Substitutions in a nanobody against a Providencia EexN family lipoprotein

The target is an EexN family lipoprotein from Providencia: MSKYFLLVNIIISVITTSGCNDKTSVEWYVNNHDDLVAKYTECLLTDSWHDIACKNVRSAKNHEANELDIQEGLKVAQQELFEIRESLLVSDLNTLSK

The starting nanobody, numbered sequentially like the target, is: QVQLQESGGGLVQPGGSLRLSCAASGSIFSFLSMGWYRQTPGNQRELVATIFPGGSAIYADSLKGRFTISRENAENTVYLQMNSLKPEDTAIYYCKYSGRGPSGTYQRYWGQGTQVTVSS

Co-folded model of the target and the binder:
């Protein structure tokens, strides 16, 4: 079910041409930092920067980069990336040493 | 505090299946990821699978196709379906949650682990 408040805003704005005011736009992430950090983390860990939502969230992250909540969330995201890359490296080495 | 309760571990024969579950409770504000790691004695924990709020997932390459992570949106619960189990899958499986904790800061939380043993 769509958010009726957002649909009304889309109609008023008229200038939005991309599939309406969805929760993957740059504007959405700039105004919804929890969604920003969550999507950025997903994009970072899946290395899916070619996806439009990932491009949008990266733009929003760059815009909001000086906000303390963003900085804290990105620190956790980087810690997760380091942990996952370390785990995948160990798994790859074990596979190659069959 | 965020608390993680794992269940579903146990003893299974090779070729068998198990379904692990992990329920996150407490002050859940938003999550970044939830997932499963496993550990054998003397080794570091290794990734099994991680799932994101949008439903995409990451798997360790060697486990892809045998293990499936899934999530129930309303309950903050993730599942790991483990099929075609092999003796080398024997490990303690830990649930991990990344997200906001009760203080409003982003934190990482670990469960206490559930033992999976694959043996004849």

None of these binders has been made or assayed; all structures and outcomes are computed.

Round 1 makes S30T/P53Y/G104R/Y106R in the binder. S30 rests on target D34, P53 and G104 graze target A38 and E72, and Y106 hydrogen-bonds to target D34 while lying against V37, E72, G73 and V76. Is this set deleterious to predicted binding?

No, it is advantageous, and all four substitutions carry forward. Y53 hydrogen-bonds to target D35 and covers A38 and K39, R104 forms a salt bridge with target D34, and R106 pairs with target E80 and E83, while T30 makes little contact. Matching an acidic surface with arginines probably helps, though no substitution is isolated.

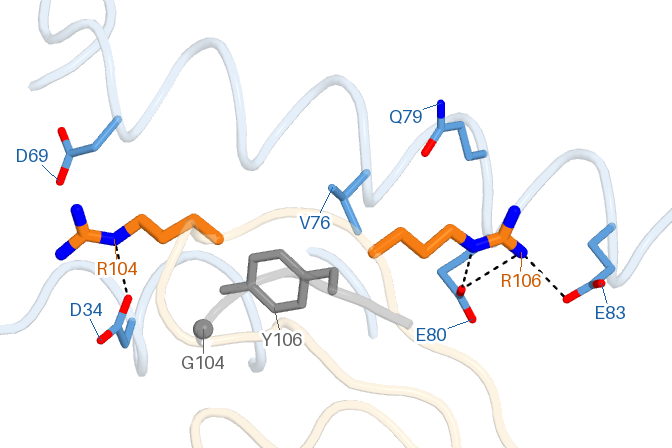
Y106R and G104R near target D34, D69, E80 and E83, with the old binder laid onto the new pose (old side chains gray, new orange, target residues blue). Each close-up shows one of several predicted models, with close polar atoms joined by dashes; the discussion ignores those that don't recur across predictions.

Round 2 tries G54E/R104L. The backbone of G54 hydrogen-bonds to target E42, and R104 meets target D34 and D69. True or false: the variant is predicted to bind less well than the best design so far.

True, so it is dropped. E54 gains a salt bridge with target K39 but sits near the negative E42, and L104 loses the bridge to target D34. Repulsion and the lost pairing may together outweigh the gain.

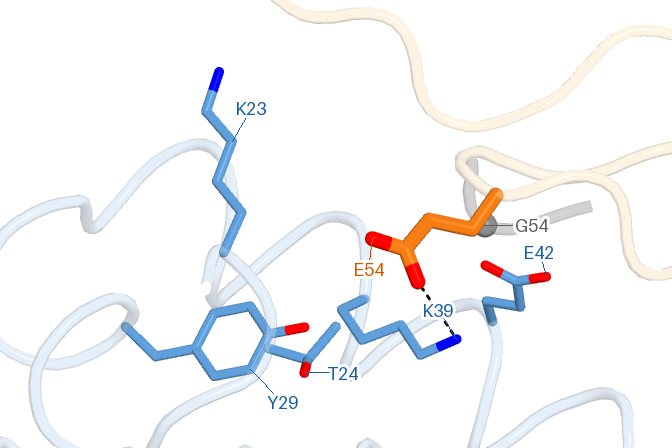
G54E beside target K39 and E42.

Round 3 tests I58W/S98H. I58 lies against target L45 and T46, and S98 hydrogen-bonds to target E80. For binding, is this an upgrade or a downgrade?

A large predicted downgrade, and it is discarded. The binder cannot be placed reliably, so no contacts explain the result. Both new side chains are bulkier, which makes crowding one possibility.

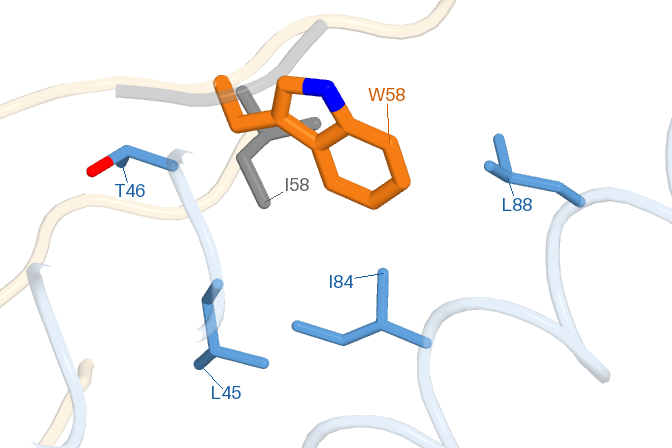
I58W with target L45, T46, I84 and L88.

Round 4 introduces L32R/G54R/S56K/R104K. L32 touches target A38 and E80, G54 and S56 hydrogen-bond to target E42, and R104 pairs with target D34. Are these substitutions deleterious to binding?

Yes, severely so in the prediction, and none is kept. No dependable bound arrangement emerges, leaving the cause uncertain. Adding positive charge is evidently not enough, even against an acidic surface.

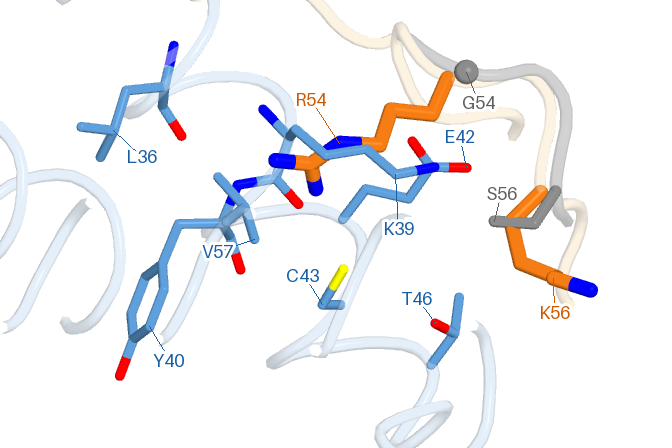
S56K and G54R near target K39, E42 and T46, with the variant laid onto the earlier design's pose.

Round 5 makes G55Y/I58H. The backbone of G55 hydrogen-bonds to target E42, while I58 rests on target L45 and T46. True or false: modelled binding weakens.

True, and by a wide margin, so the pair is set aside. Y55 only brushes target E42, and H58 leaves target L45 and T46 for L88. The loop may need glycine's flexibility, an aliphatic neighbor at 58, or both.

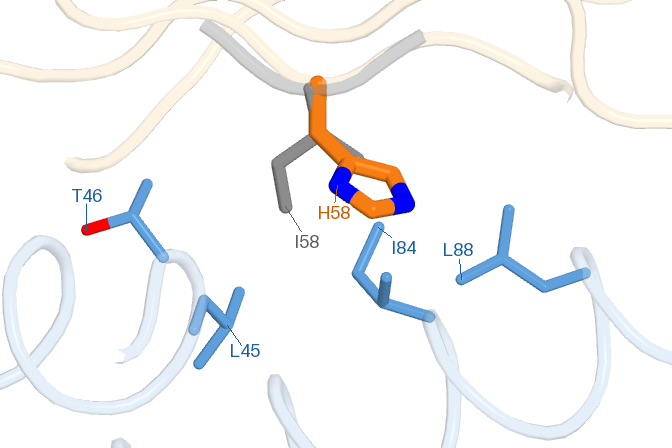
I58H among target L45, T46, I84 and L88.

Round 6 tries L32F/R104I. L32 contacts target A38 and E80, and R104 contacts target D34 and D69. Is the variant an upgrade or a downgrade?

A steep downgrade in computed binding, and it is not retained. F32 lies against target V37, A38 and V76, while I104 touches target D69 and E72 without bridging to D34. Binder L47 and I58 also lose packing, suggesting that the changes disturb the fit farther away.

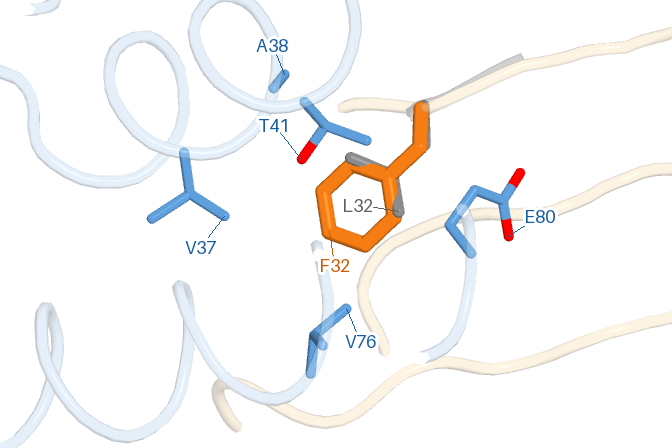
L32F near target V37, A38, V76 and E80.

Round 7 tests T50A/Y59K. T50 and Y59 make only glancing contact with target I84 and L88, respectively. Is the pair deleterious to binding?

No, it is predicted to be about neutral, and the best design so far stands. A50 has no lasting contact and K59 still skims target L88. Binder I58 and R104 shed some packing, but the substituted side chains probably contribute little either way.

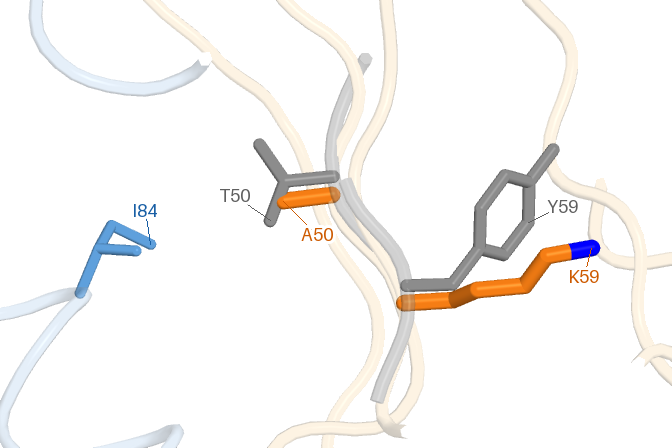
T50A and Y59K with target I84.

Round 8 introduces S98G/R100S. S98 hydrogen-bonds to target E80, and R100 forms a salt bridge with target D34 while covering V37 and V76. True or false: the binder is no longer expected to hold the target as well.

True, it fares far worse and is dropped. G98 and S100 merely graze target E80 and V76. Shortening these side chains removes a hydrogen bond, a salt bridge and nonpolar packing at once, and any of these could matter.

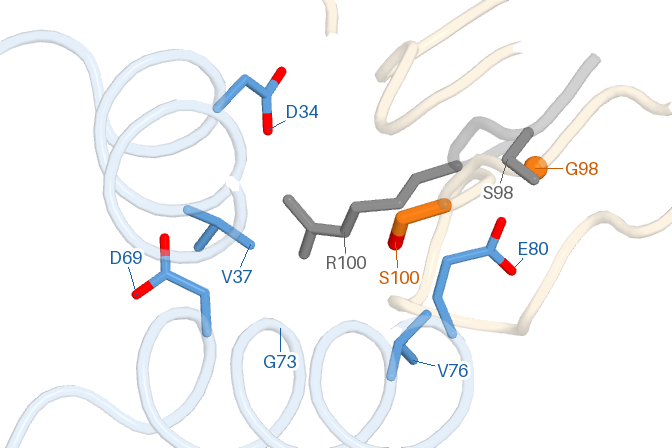
R100S and S98G near target D34, V37, V76 and E80.

Round 9 makes F52L/R100M. F52 sits on target E42, L45 and T46, and R100 engages target D34, V37 and V76. For binding, is this an upgrade or a downgrade?

A predicted upgrade, and both substitutions carry forward. L52 retains target E42 and L45, while M100 keeps target V37 and V76 without the salt bridge. Binder S33 regains a hydrogen bond to target E80 lost in round 1. Covering the two valines seems more important at 100 than charge, although either substitution could supply the gain.

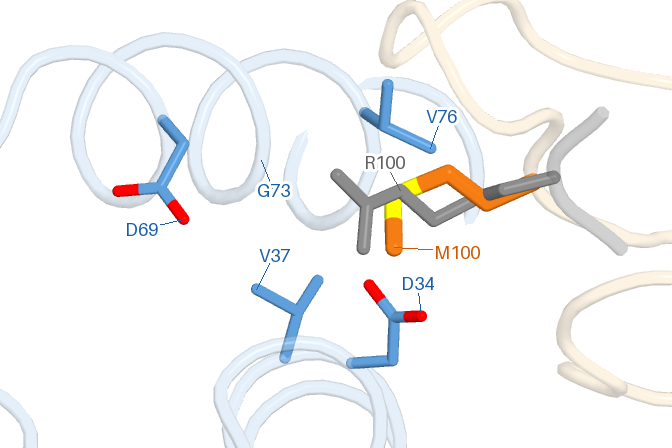
R100M beside target D34, V37 and V76.

Round 10 tries T30S/F31V/S56D/R104N. T30 touches target D34, F31 grazes target A38, S56 hydrogen-bonds to target E42, and R104 now bridges target D34 and D69. Is this combination deleterious?

Yes, predicted binding falls, and it is discarded. S30 and V31 make scant contact, D56 puts a negative charge beside target E42, and N104 keeps a hydrogen bond to the backbone of target D69 but neither salt bridge. Poorer charge matching is a likely cause.

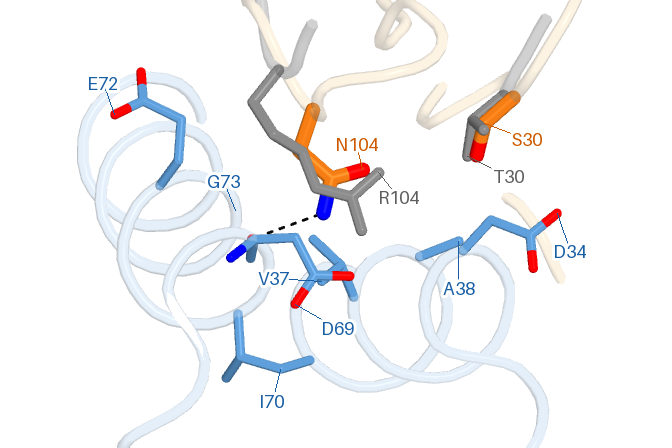
R104N and T30S near target D34, A38, D69 and G73.

Round 11 tests L32G/Y53K. L32 rests on target A38, and Y53 spans target D35, A38 and K39, hydrogen-bonding to D35. True or false: computed binding falls below that of the best design so far.

True, far below, so neither stays. G32 and K53 both lose steady contact, and the binder backbone at 54 to 56 lets go of target E42. Binder F31 gains packing, apparently too little to compensate. The original pair may help hold the loop against E42.

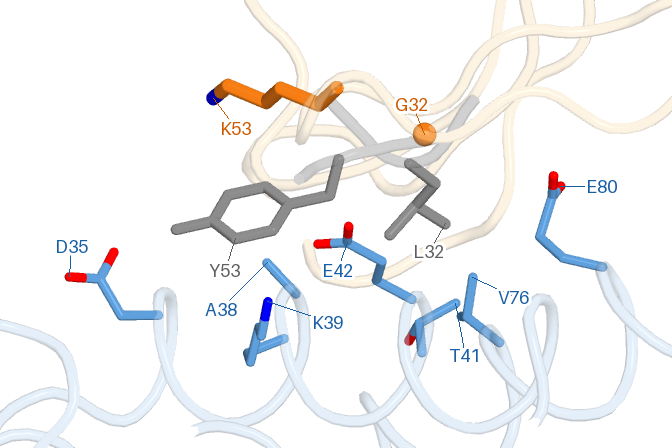
Y53K and L32G with target D35, A38, K39 and E42.

Round 12 introduces S56Y/I58V/S103T/R108G. S56 hydrogen-bonds to target E42, I58 touches target L45 and L88, S103 has no regular partner, and R108 pairs with target E83. Is this an upgrade or a downgrade?

A downgrade in modelled binding, and the set is left behind. Y56 reaches target T46 but lacks the side-chain hydrogen bond to E42, V58 keeps only target L88, and T103 and G108 make no steady contact. Several separate losses probably add up.

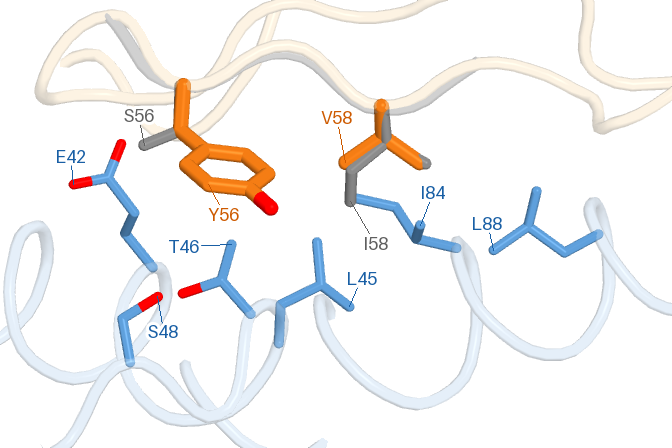
S56Y and I58V near target E42, L45, T46 and L88.

Round 13 makes S56V/Y59M/S98T/M100F. S56 and S98 hydrogen-bond to target E42 and E80, respectively, Y59 brushes target L88, and M100 covers target V37 and V76. Are the changes deleterious to binding?

Yes, according to the prediction, and they are dropped. V56 and T98 still touch their target glutamates but without hydrogen bonds, M59 remains peripheral, and F100 adds target G73. Binder R104 also loses its bridge to target D34. The extra packing seems a poor exchange for these polar contacts.

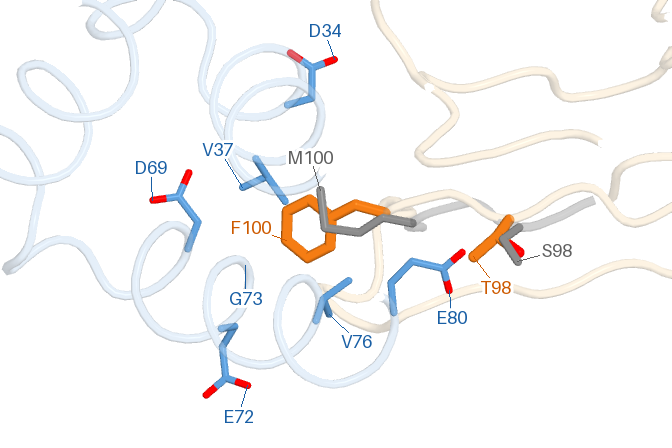
M100F and S98T near target V37, G73, V76 and E80.

Round 14 tries Y53L/S98K. Y53 lies across target D35, A38 and K39, and S98 hydrogen-bonds to target E80. True or false: this variant is expected to bind less well.

True, much less well, and it is not kept. K98 forms salt bridges with target E80 and E83, but L53 holds only target A38, and binder S33 and G55 lose hydrogen bonds. New charge pairs apparently cannot offset the contacts surrendered.

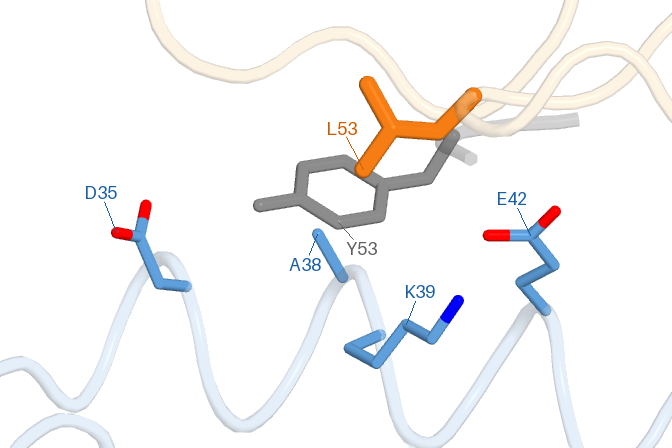
Y53L beside target D35, A38, K39 and E42.

Round 15 tests L52N/R104K/R106E/R108E. L52 touches target E42 and L45, R104 bridges target D34 and D69, R106 bridges target E80 and E83, and R108 shares that E83. Is the variant an upgrade or a downgrade?

A major predicted downgrade, and it is discarded. The modelled complex is too uncertain for its contacts to be read. Replacing two arginines with glutamates opposite an acidic patch plausibly turns attraction into repulsion.

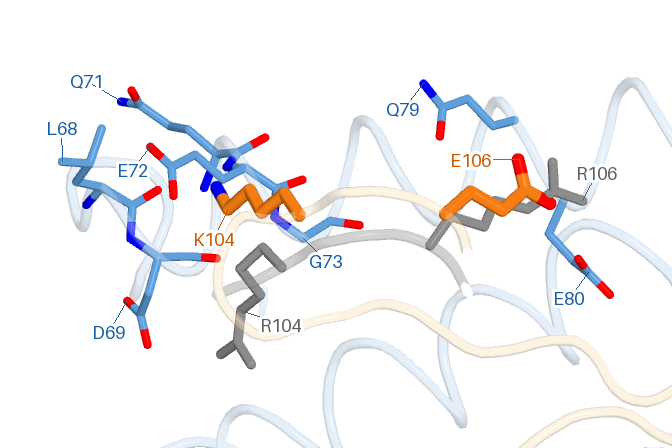
R104K and R106E near target D69, E72, Q79 and E80, with the variant laid onto the earlier design's pose.

Round 16 introduces G101S/R106H. G101 has no stable contact, while R106 lies along target V76 and Q79 and forms salt bridges with E80 and E83. Is this pair deleterious to binding?

No, it is predicted to be advantageous, and both carry forward. H106 nestles against target V76, Q79 and E80, hydrogen-bonding to the latter two, and binder R108 gains packing against target E83. A compact polar ring may suit this spot better than a long charged chain. S101 still has no steady contact, though it could influence loop shape.

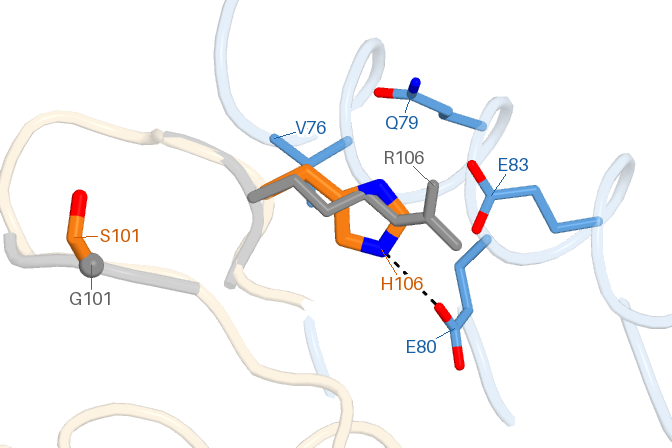
R106H and G101S with target V76, Q79, E80 and E83.

Round 17 makes S33R/Y53F/S56G/I58T. S33, Y53 and S56 hydrogen-bond to target E80, D35 and E42, respectively, and I58 rests on target L45 and L88. True or false: predicted binding no longer matches the best design so far.

True, it falls far short, and the set is dropped. R33 bridges target E80 and E83, but F53, G56 and T58 all disengage. Losing two hydroxyls and some nonpolar surface may release that loop, or the long arginine may push it away.

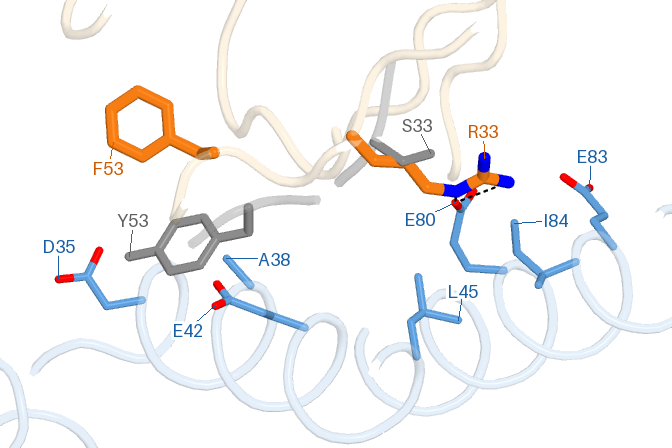
Y53F and S33R near target D35, A38, E80 and E83.

Round 18 tries S33G/Y53P/R104G/H106L. S33 hydrogen-bonds to target E80, Y53 to target D35, and H106 to target Q79 and E80, while R104 bridges target D34 and D69. Is this an upgrade or a downgrade?

A downgrade in computed binding, and it is not adopted. G33 loses contact, P53 and G104 only skim the target, and L106 touches target V76 and Q79 without hydrogen bonds. The likely cost is that none of these replacements offers a polar side chain to the target's acids.

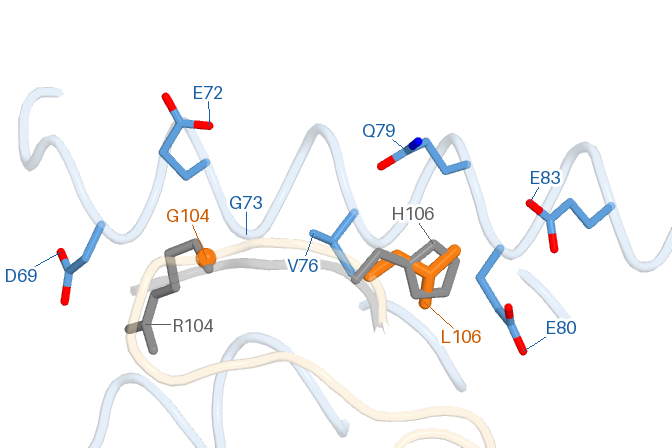
H106L and R104G near target D69, E72, V76, Q79 and E80.

The best design overall comes from round 16. It carries S30T/F52L/P53Y/R100M/G101S/G104R/Y106H, has a confidently modelled interface, and is predicted to bind far better than the start: QVQLQESGGGLVQPGGSLRLSCAASGSIFTFLSMGWYRQTPGNQRELVATILYGGSAIYADSLKGRFTISRENAENTVYLQMNSLKPEDTAIYYCKYSGMSPSRTHQRYWGQGTQVTVSS

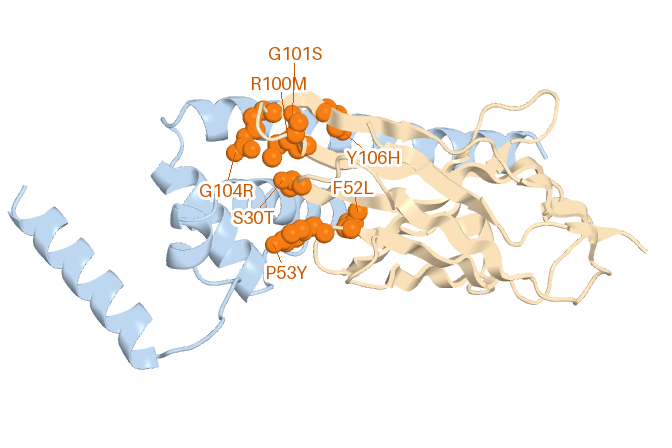
The whole final complex, with the target pale blue, the binder pale orange and side chains that differ from the start as orange spheres.

The predictions favor well-placed partners for the target's acidic helices, although every round combines substitutions, so individual roles remain inferences. In the binder's CDR3, they favor arginine at 104 for target D34 and D69, histidine at 106 for target Q79 and E80, and the positive K96 and R108 for target E83. Methionine at 100 covers target V37 and V76, while small serines at 98 and at 33 in CDR1 hydrogen-bond to target E80.

In CDR2, they favor tyrosine at 53 for target D35, with G54, G55 and S56 preserved around target E42. Medium-sized aliphatic residues complete the fit: binder L52 and I58 on target L45, and L32 in CDR1 on target A38. The predictions argue against acids facing target E42, E80 or E83, extra bulk at binder 55, 58 or 98, and new salt bridges bought at the expense of existing hydrogen bonds and packing.